Interviewer: A tryptophan sits on a loop in the site on our target, a Bacillaceae tyrosine-protein phosphatase. The target reads: MIDLHSHILPGIDDGAGTIQDSIEMARAAQVNGIHTVVATPHHKNGAWDNSGQDIPHLVDYVNESLKSARIDVKVLPGQENRINGELVNDLKKGISIGLNHSRYVFVEFSSAQVPRYAKQLLFELQVEGYVPVIVHPERTKAFREEPDLLHEFVKNGALTQVTAHCFTGKVHKSIKQFAEDMVIHNLTHVVSTDAHNIDMRPFDLRESYDYIDHQLGSECVDTFLENAERIIENRDPLLDEPLKIKNKKKFLGLF

The starting nanobody, numbered sequentially rather than by an antibody scheme, is: QVQLVESGGGLVQAGGSLRLSCAASGSIKLILNMGWYRQAPGKQREVVATSGLSGSTTYADSVKGRFTISRDNDKNTVDLQMNNLKPEDTADYYCRANIIDIRDGAGAYWGQGTQVTVSS

Co-folded model of the target and the binder:
Amino acid sequence: MIDLHSHILPGIDDGAGTIQDSIEMARAAQVNGIHTVVATPHHKNGAWDNSGQDIPHLVDYVNESLKSARIDVKVLPGQENRINGELVNDLKKGISIGLNHSRYVFVEFSSAQVPRYAKQLLFELQVEGYVPVIVHPERTKAFREEPDLLHEFVKNGALTQVTAHCFTGKVHKSIKQFAEDMVIHNLTHVVSTDAHNIDMRPFDLRESYDYIDHQLGSECVDTFLENAERIIENRDPLLDEPLKIKNKKKFLGLF
Amino acid sequence: QVQLVESGGGLVQAGGSLRLSCAASGSIKLILNMGWYRQAPGKQREVVATSGLSGSTTYADSVKGRFTISRDNDKNTVDLQMNNLKPEDTADYYCRANIIDIRDGAGAYWGQGTQVTVSS
Repeated sequence: MIDLHSHILPGIDDGAGTIQDSIEMARAAQVNGIHTVVATPHHKNGAWDNSGQDIPHLVDYVNESLKSARIDVKVLPGQENRINGELVNDLKKGISIGLNHSRYVFVEFSSAQVPRYAKQLLFELQVEGYVPVIVHPERTKAFREEPDLLHEFVKNGALTQVTAHCFTGKVHKSIKQFAEDMVIHNLTHVVSTDAHNIDMRPFDLRESYDYIDHQLGSECVDTFLENAERIIENRDPLLDEPLKIKNKKKFLGLF
Repeated sequence: QVQLVESGGGLVQAGGSLRLSCAASGSIKLILNMGWYRQAPGKQREVVATSGLSGSTTYADSVKGRFTISRDNDKNTVDLQMNNLKPEDTADYYCRANIIDIRDGAGAYWGQGTQVTVSS
């Protein structure tokens, strides 16, 4: 398996603190059946700025350490970009990077809202030859309240990544239900762990695929496996027609 | 041991300028990211400006056009020139670097901080 979303690099964000933490995380990924992990440290989220020019150096260091520890996991460079007005220019300068230097760019929204400039920014990314991948949209309240906004982004060429944790039962019911609705409505294209450690936020990709296979459909798992590979190889993803999630009443104050 | 030492903080009137300096010393194999972070009373620590190994720079939106980061890889220093200071720039300022230490490997290192107070 390939995990496109992790915080495995030592000391650069709220994930691994030390190289030993990175080694323990990679060992846990291997036990989970993950042979390839993309390192996606936080960038421009107010707490951390991690340039795409620095990330490959730290990825090389981690891979050398994993080889010395006899861990059969490969780490690839990537980045988790908080949405910002500089993103297109930063990609041109190499300050921001796509997954494994591909055209696929992780874009994170805040937990509360989608900024007004988001639609134009994601369009501009695509004009420049990039493909925006909205990470964990299930964590953004604005998407849960207005699913048609997420449908519009996907209809207009964005991909999404849903967090594996939604399917292992470690999240609020409303977030889990929205993640399941995204899967069955063709509003998600990959599942990834967003792993930060071996305890509270681990590599649980296998368990999430087992859940999806039994509860939502085995064809979904086949698509997610294939798309993870296609993305790191800079190939076109498998896409189905996105469907609208039916709105529930919102003004009763009971969400 | 790797150490980061800040200097240049103090009291300044609004519209004034200060220059912060940070020097990294010790068992350093490679310095990747160097930068400045700040923490105002009752707020979380936030990134102010960073400089990557190849000289790329990033700035918080609140400081763009007023602050300039510069790095000297020969001296292992990073400086923050702060112009047109505002009362909201009042904070403890911390130097941070991501360093590959000869002994301890890759990790983040923090200075002890320097206080900047901007009076109105």

What are we judging by?

Designer: Every structure here is predicted, and every verdict on binding is computed from those structures, not measured. Each step is compared with the incumbent, the best design so far.

Interviewer: Rate Arg96Tyr with Gly105Tyr, both in the binder's CDR3, as positive, negative or null for predicted affinity.

Designer: Strongly negative, most likely. Arg96 donates a hydrogen bond to the target's Gly11 backbone, while Gly105 grazes its Tyr61. With both tyrosines, no reliable pose emerges. The lost bond or the added bulk could be responsible.

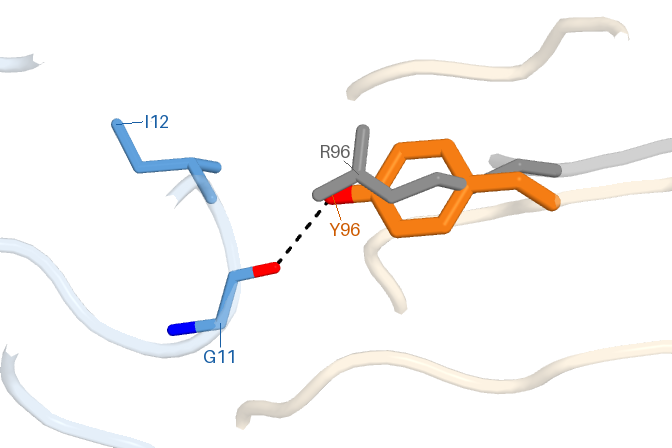
Arg96Tyr beside target Gly11 and Ile12, with the old side chain gray, the new orange and target residues blue. Dashes in these pictures mark polar contacts in a single prediction; the text goes by what most predictions agree on, which may be fewer bonds.

Interviewer: Is binding better after Ala108Gly, also in CDR3?

Designer: Far better, the prediction says, making this the incumbent. Alanine presses on the target's Gly11; glycine only brushes Gly11 and Gly17. Removing the methyl may let the binder settle differently: its framework Tyr37 and Val47 now pack on the target's loop tryptophan, Trp48, though some other contacts go.

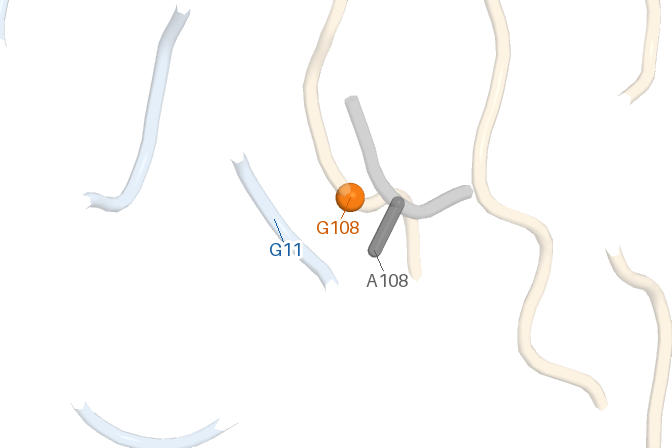
Ala108Gly beside target Gly11.

Interviewer: Does Asn98Glu, in CDR3, leave binding unchanged?

Designer: No, predicted binding goes down. Both residues lie against the target's Ile12, and the binder's Leu53 loses target His57. The contacts explain little, though a charge may be unwelcome beside that hydrophobic isoleucine.

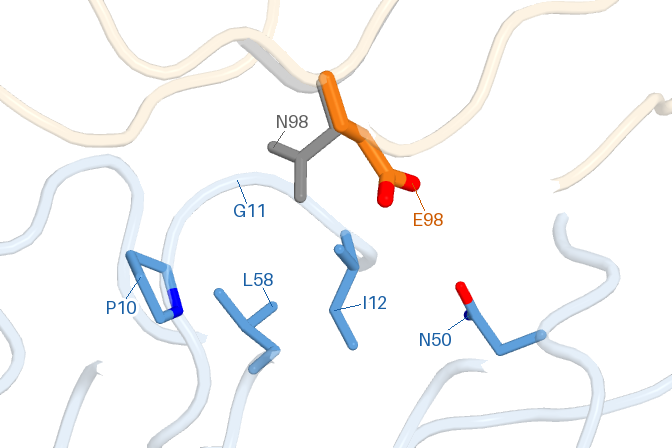
Asn98Glu among target Pro10, Gly11, Ile12, Asn50 and Leu58.

Interviewer: Is the variant with Ser54Glu, in CDR2, predicted to bind less well than the incumbent?

Designer: Yes, weaker binding is predicted. Serine hydrogen-bonds to the target's Asp54 through both backbone and side chain. Glutamate holds no lasting contact, plausibly being too long and repelled by the aspartate. The binder's Tyr37 and Val47 also leave target Trp48.

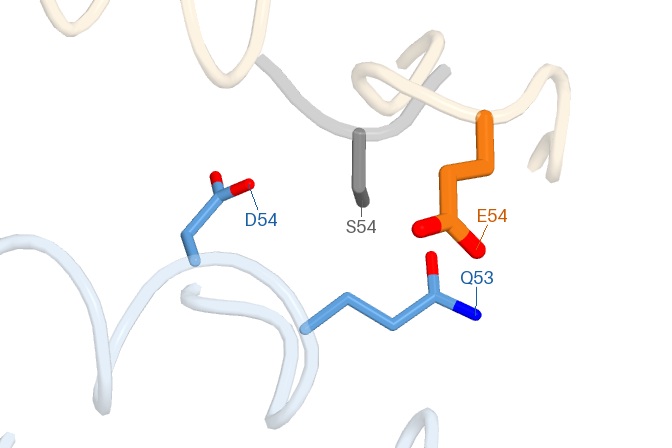
Ser54Glu near target Gln53 and Asp54.

Interviewer: Would you expect Gly108Glu to destabilise the complex?

Designer: Yes, probably severely. Glycine lies close to the target's Gly11 and Gly17, and with glutamate no convincing complex forms. I infer there is little room for a side chain.

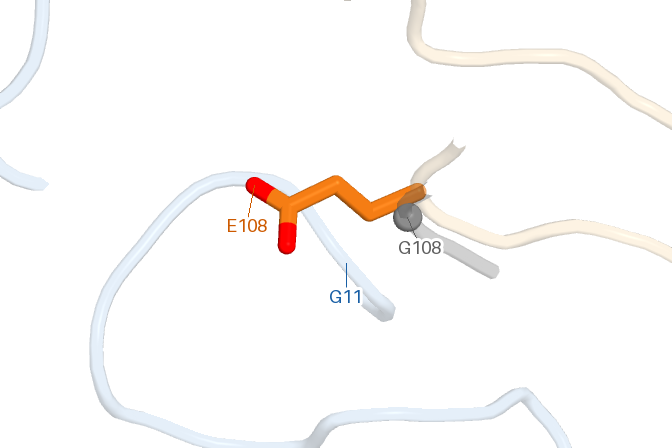
Gly108Glu beside target Gly11.

Interviewer: How do Ser54Ile, Asn98His and Ala106Asn rate together?

Designer: Very negative, most likely. The pose becomes uncertain, and blame cannot be divided. Besides altering the binder's contacts with target Asp54 and Ile12, this replaces CDR3's Ala106, which nestles against target Pro10 and Tyr61 and makes backbone hydrogen bonds to Ile19 and Tyr61.

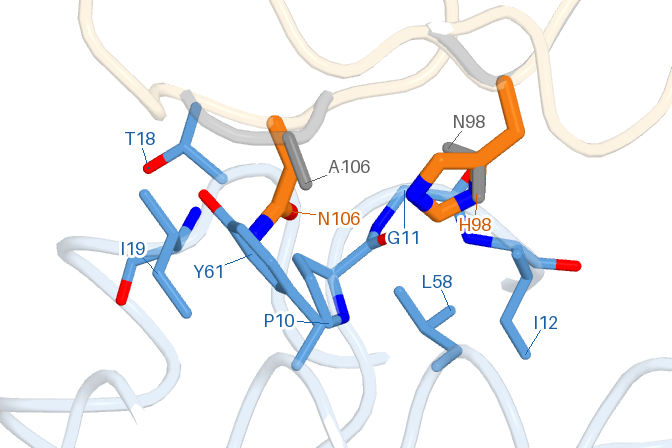
Ala106Asn and Asn98His, laid onto the incumbent's pose, near target Pro10, Ile12, Ile19 and Tyr61.

Interviewer: Is binding better after Tyr59Ser in CDR2 with Ala106Pro?

Designer: No, it's predicted to be worse. The binder's Tyr59 skims the target's Asp49, and serine loses that touch. Proline packs against target Pro10, Ile19, Leu58 and Tyr61, but alanine's backbone bonds vanish; proline has no amide hydrogen to donate. Some packing on target Trp48 goes too. Either change could be at fault.

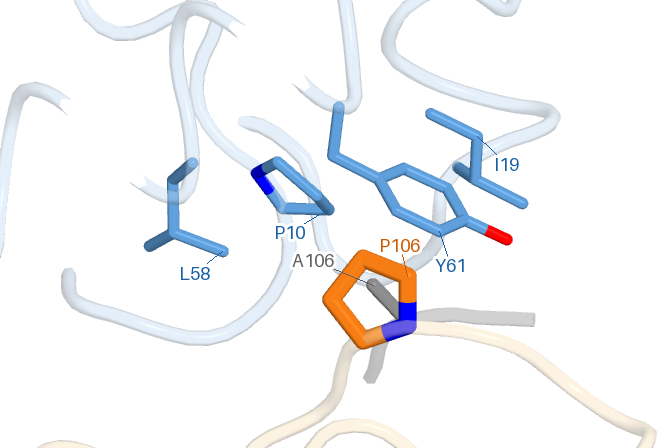
Ala106Pro among target Pro10, Ile19, Leu58 and Tyr61.

Interviewer: Do Leu53Phe and Ser56Thr, both in CDR2, leave binding unchanged?

Designer: No, modelled binding goes up, and the new incumbent carries both. Phenylalanine keeps leucine's backbone bond to target Asp54 and its packing on His57. Threonine trades serine's hydrogen bonds to target Ser51 and Asp54 for packing on Ser51 and a bond to Gln53. The ring or the extra methyl may fit more snugly, but neither is isolated.

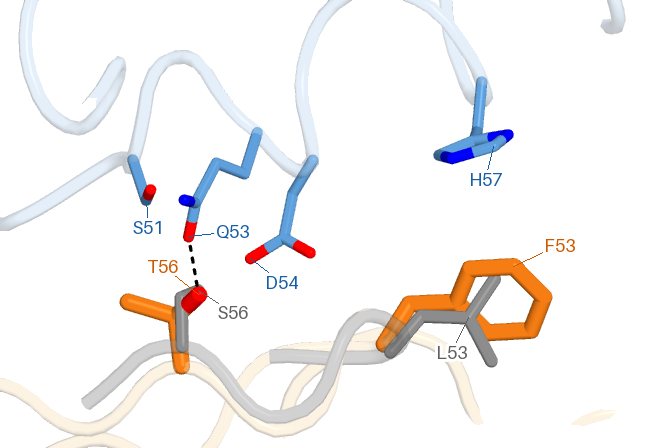
Ser56Thr and Leu53Phe with target Ser51, Gln53, Asp54 and His57.

Interviewer: Is weaker binding expected from Ser54Arg?

Designer: Yes, that is the prediction. Despite its opposite charge, arginine finds no stable contact with the target's Asp54. Serine's hydrogen bonds and its packing on target Gln53 disappear, and the binder's Thr56 leaves target Ser51. Fit seems to matter more than charge.

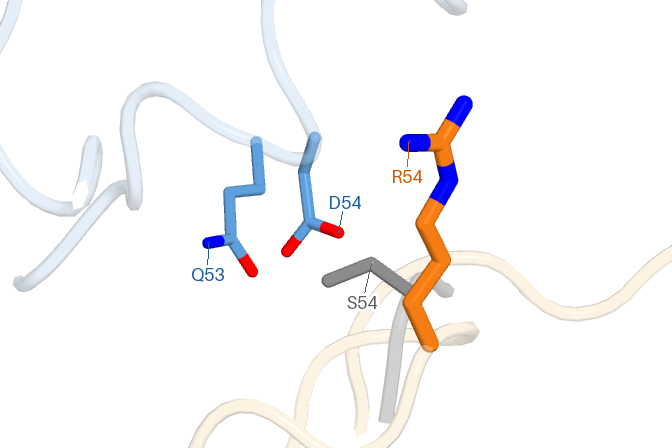
Ser54Arg near target Gln53 and Asp54.

Interviewer: Would you expect Thr56Gln with CDR3's Asp104His to destabilise the complex?

Designer: Yes, it is likely destabilised. Glutamine keeps threonine's bond to target Gln53 and adds bonds to Ser51 and the Lys93 backbone. Histidine, however, loses aspartate's backbone bond to target Gln20, merely brushing it and Ile19. Extra hydrogen bonds guarantee nothing, though the cost could come from either change.

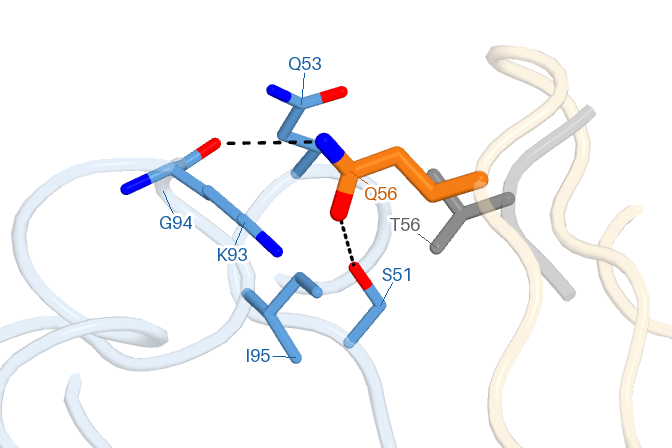
Thr56Gln among target Ser51, Gln53, Lys93, Gly94 and Ile95.

Interviewer: Rate CDR1's Leu32Ile together with Asp104Asn and Gly108Ser.

Designer: Heavily negative, in all likelihood. Position 32 trades a faint touch on target Leu58 for faint ones on Asp54 and His57. Asparagine drops the bond to target Gln20. Serine presses on target Gly11, and the backbone bond that Gly108 now makes with target Gly17 is lost. That fits crowding at 108, without proving it.

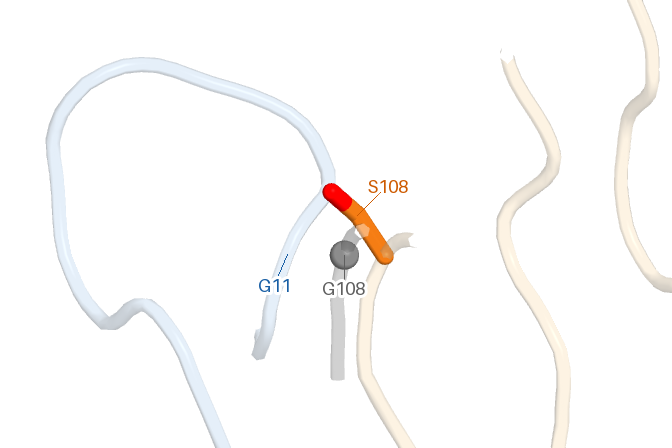
Gly108Ser beside target Gly11.

Interviewer: Is binding better after Gly107Leu, in CDR3?

Designer: No, it's computed to be far worse. Glycine skims the target's Gly11, Gly17 and Thr18; with leucine, no dependable pose remains. The loop may need glycine's small size or its backbone freedom.

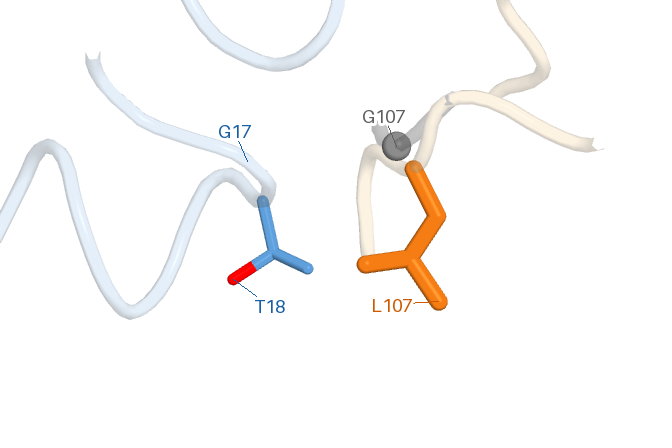
Gly107Leu, laid onto the incumbent's pose, near target Gly17 and Thr18.

Interviewer: Does Ser54Tyr leave binding unchanged?

Designer: No, predicted binding falls sharply. Tyrosine gives up serine's bonds to target Asp54 and leans on His57, which the binder's Phe53 no longer touches. The binder's Thr56 also loses target Ser51. The ring appears to disrupt its neighbours.

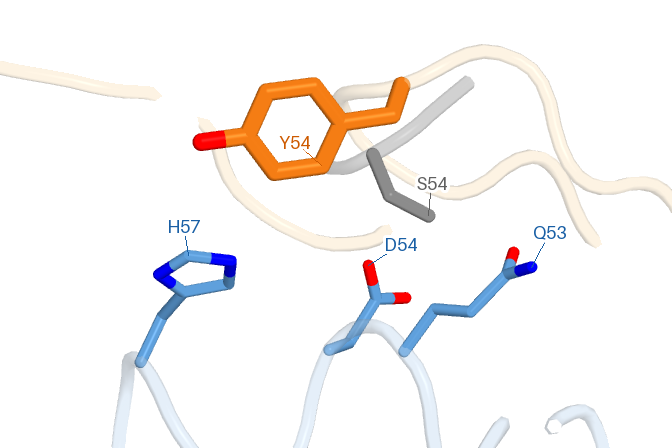
Ser54Tyr with target Gln53, Asp54 and His57.

Interviewer: Is the variant with Lys29Arg and Leu32Phe in CDR1, plus Asn98Ala, predicted to bind less well?

Designer: No, better binding is expected, and all three enter the incumbent. Neither residue at 29 holds the target. Where leucine scarcely reaches target Leu58, phenylalanine packs on Ile12, Asp54, His57 and Leu58. Alanine surrenders asparagine's bond to the target's Pro10 backbone and only grazes Gly11 and Ile12. The ring may fill a partly hydrophobic hollow, perhaps with alanine making room, but credit stays with the set.

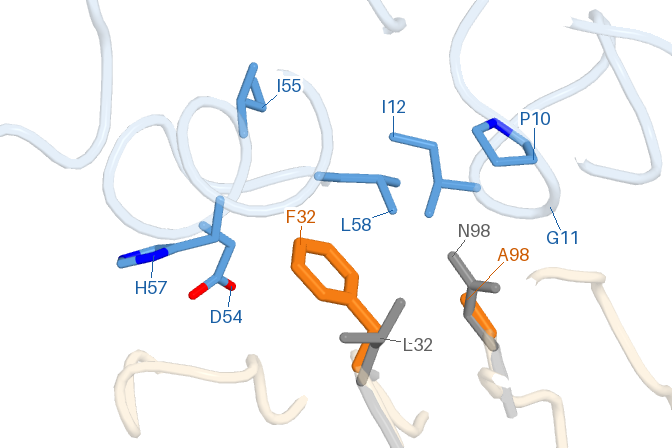
Leu32Phe and Asn98Ala near target Pro10, Ile12, Asp54, His57 and Leu58.

Interviewer: Would you expect Phe32Trp, Ser54Lys and Gly107Lys to destabilise the complex?

Designer: Yes, that is the likely result. Tryptophan retains target His57 and Leu58 but loses Ile12 and Asp54. Lys54 meets target His57 and keeps the backbone bond to Asp54, but lacks serine's side-chain bond. Lys107 rests on target Thr18, so a side chain there need not abolish the pose. Their separate effects are unknown.

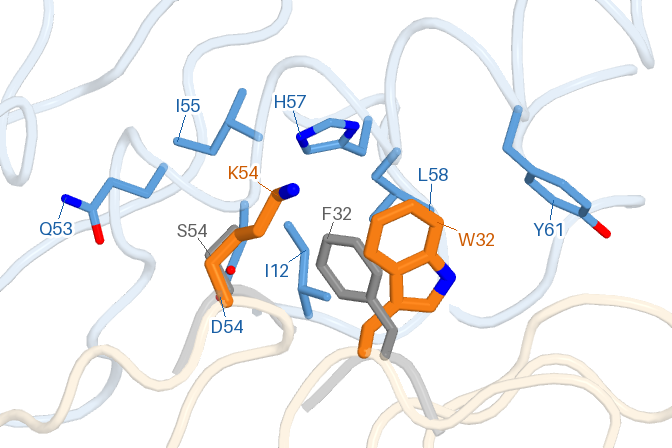
Phe32Trp and Ser54Lys near target Ile12, Asp54, His57 and Leu58.

Interviewer: Which design is best overall?

Designer: The one carrying Lys29Arg, Leu32Phe, Leu53Phe, Ser56Thr, Asn98Ala and Ala108Gly. It has a confidently modelled interface and is predicted to bind far better than the start: QVQLVESGGGLVQAGGSLRLSCAASGSIRLIFNMGWYRQAPGKQREVVATSGFSGTTTYADSVKGRFTISRDNDKNTVDLQMNNLKPEDTADYYCRAAIIDIRDGAGGYWGQGTQVTVSS

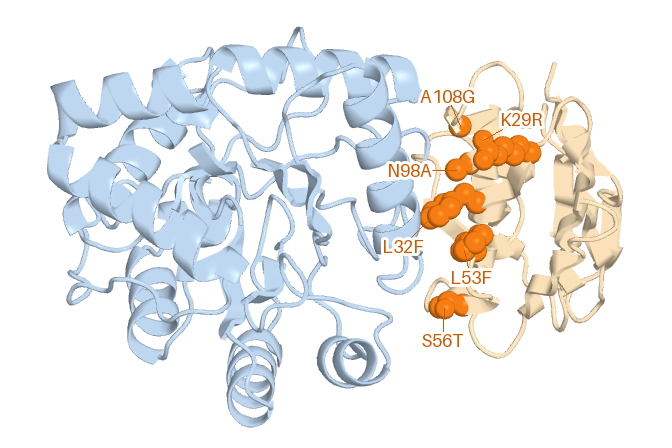
The final complex, target pale blue and binder pale orange, with changed side chains as orange spheres.

Interviewer: What does this target want from a binder?

Designer: The predictions favor a close-lying CDR3, with glycine at 107 and 108 against the target's Gly11 and Gly17. They also favor keeping the binder's Ala106 against target Pro10, Ile19 and Tyr61, and its Asp104 bonded to target Gln20, though neither is changed alone.

In CDR2, they favor the small hydroxyl-bearing Ser54 facing target Asp54. The best design supports it with Phe53 on target His57, Thr56 by target Ser51 and Gln53, and Thr58 on target Asp49. Its Phe32 spans target Ile12 and the helix bearing Leu58, with a small, neutral residue at binder position 98. Its Tyr37, Val47, Arg96 and Trp110 pack around the target's Trp48.

The predictions argue against side chains at binder position 108, leucine at 107, glutamate at 98, and long or bulky replacements for Ser54, whatever their charge.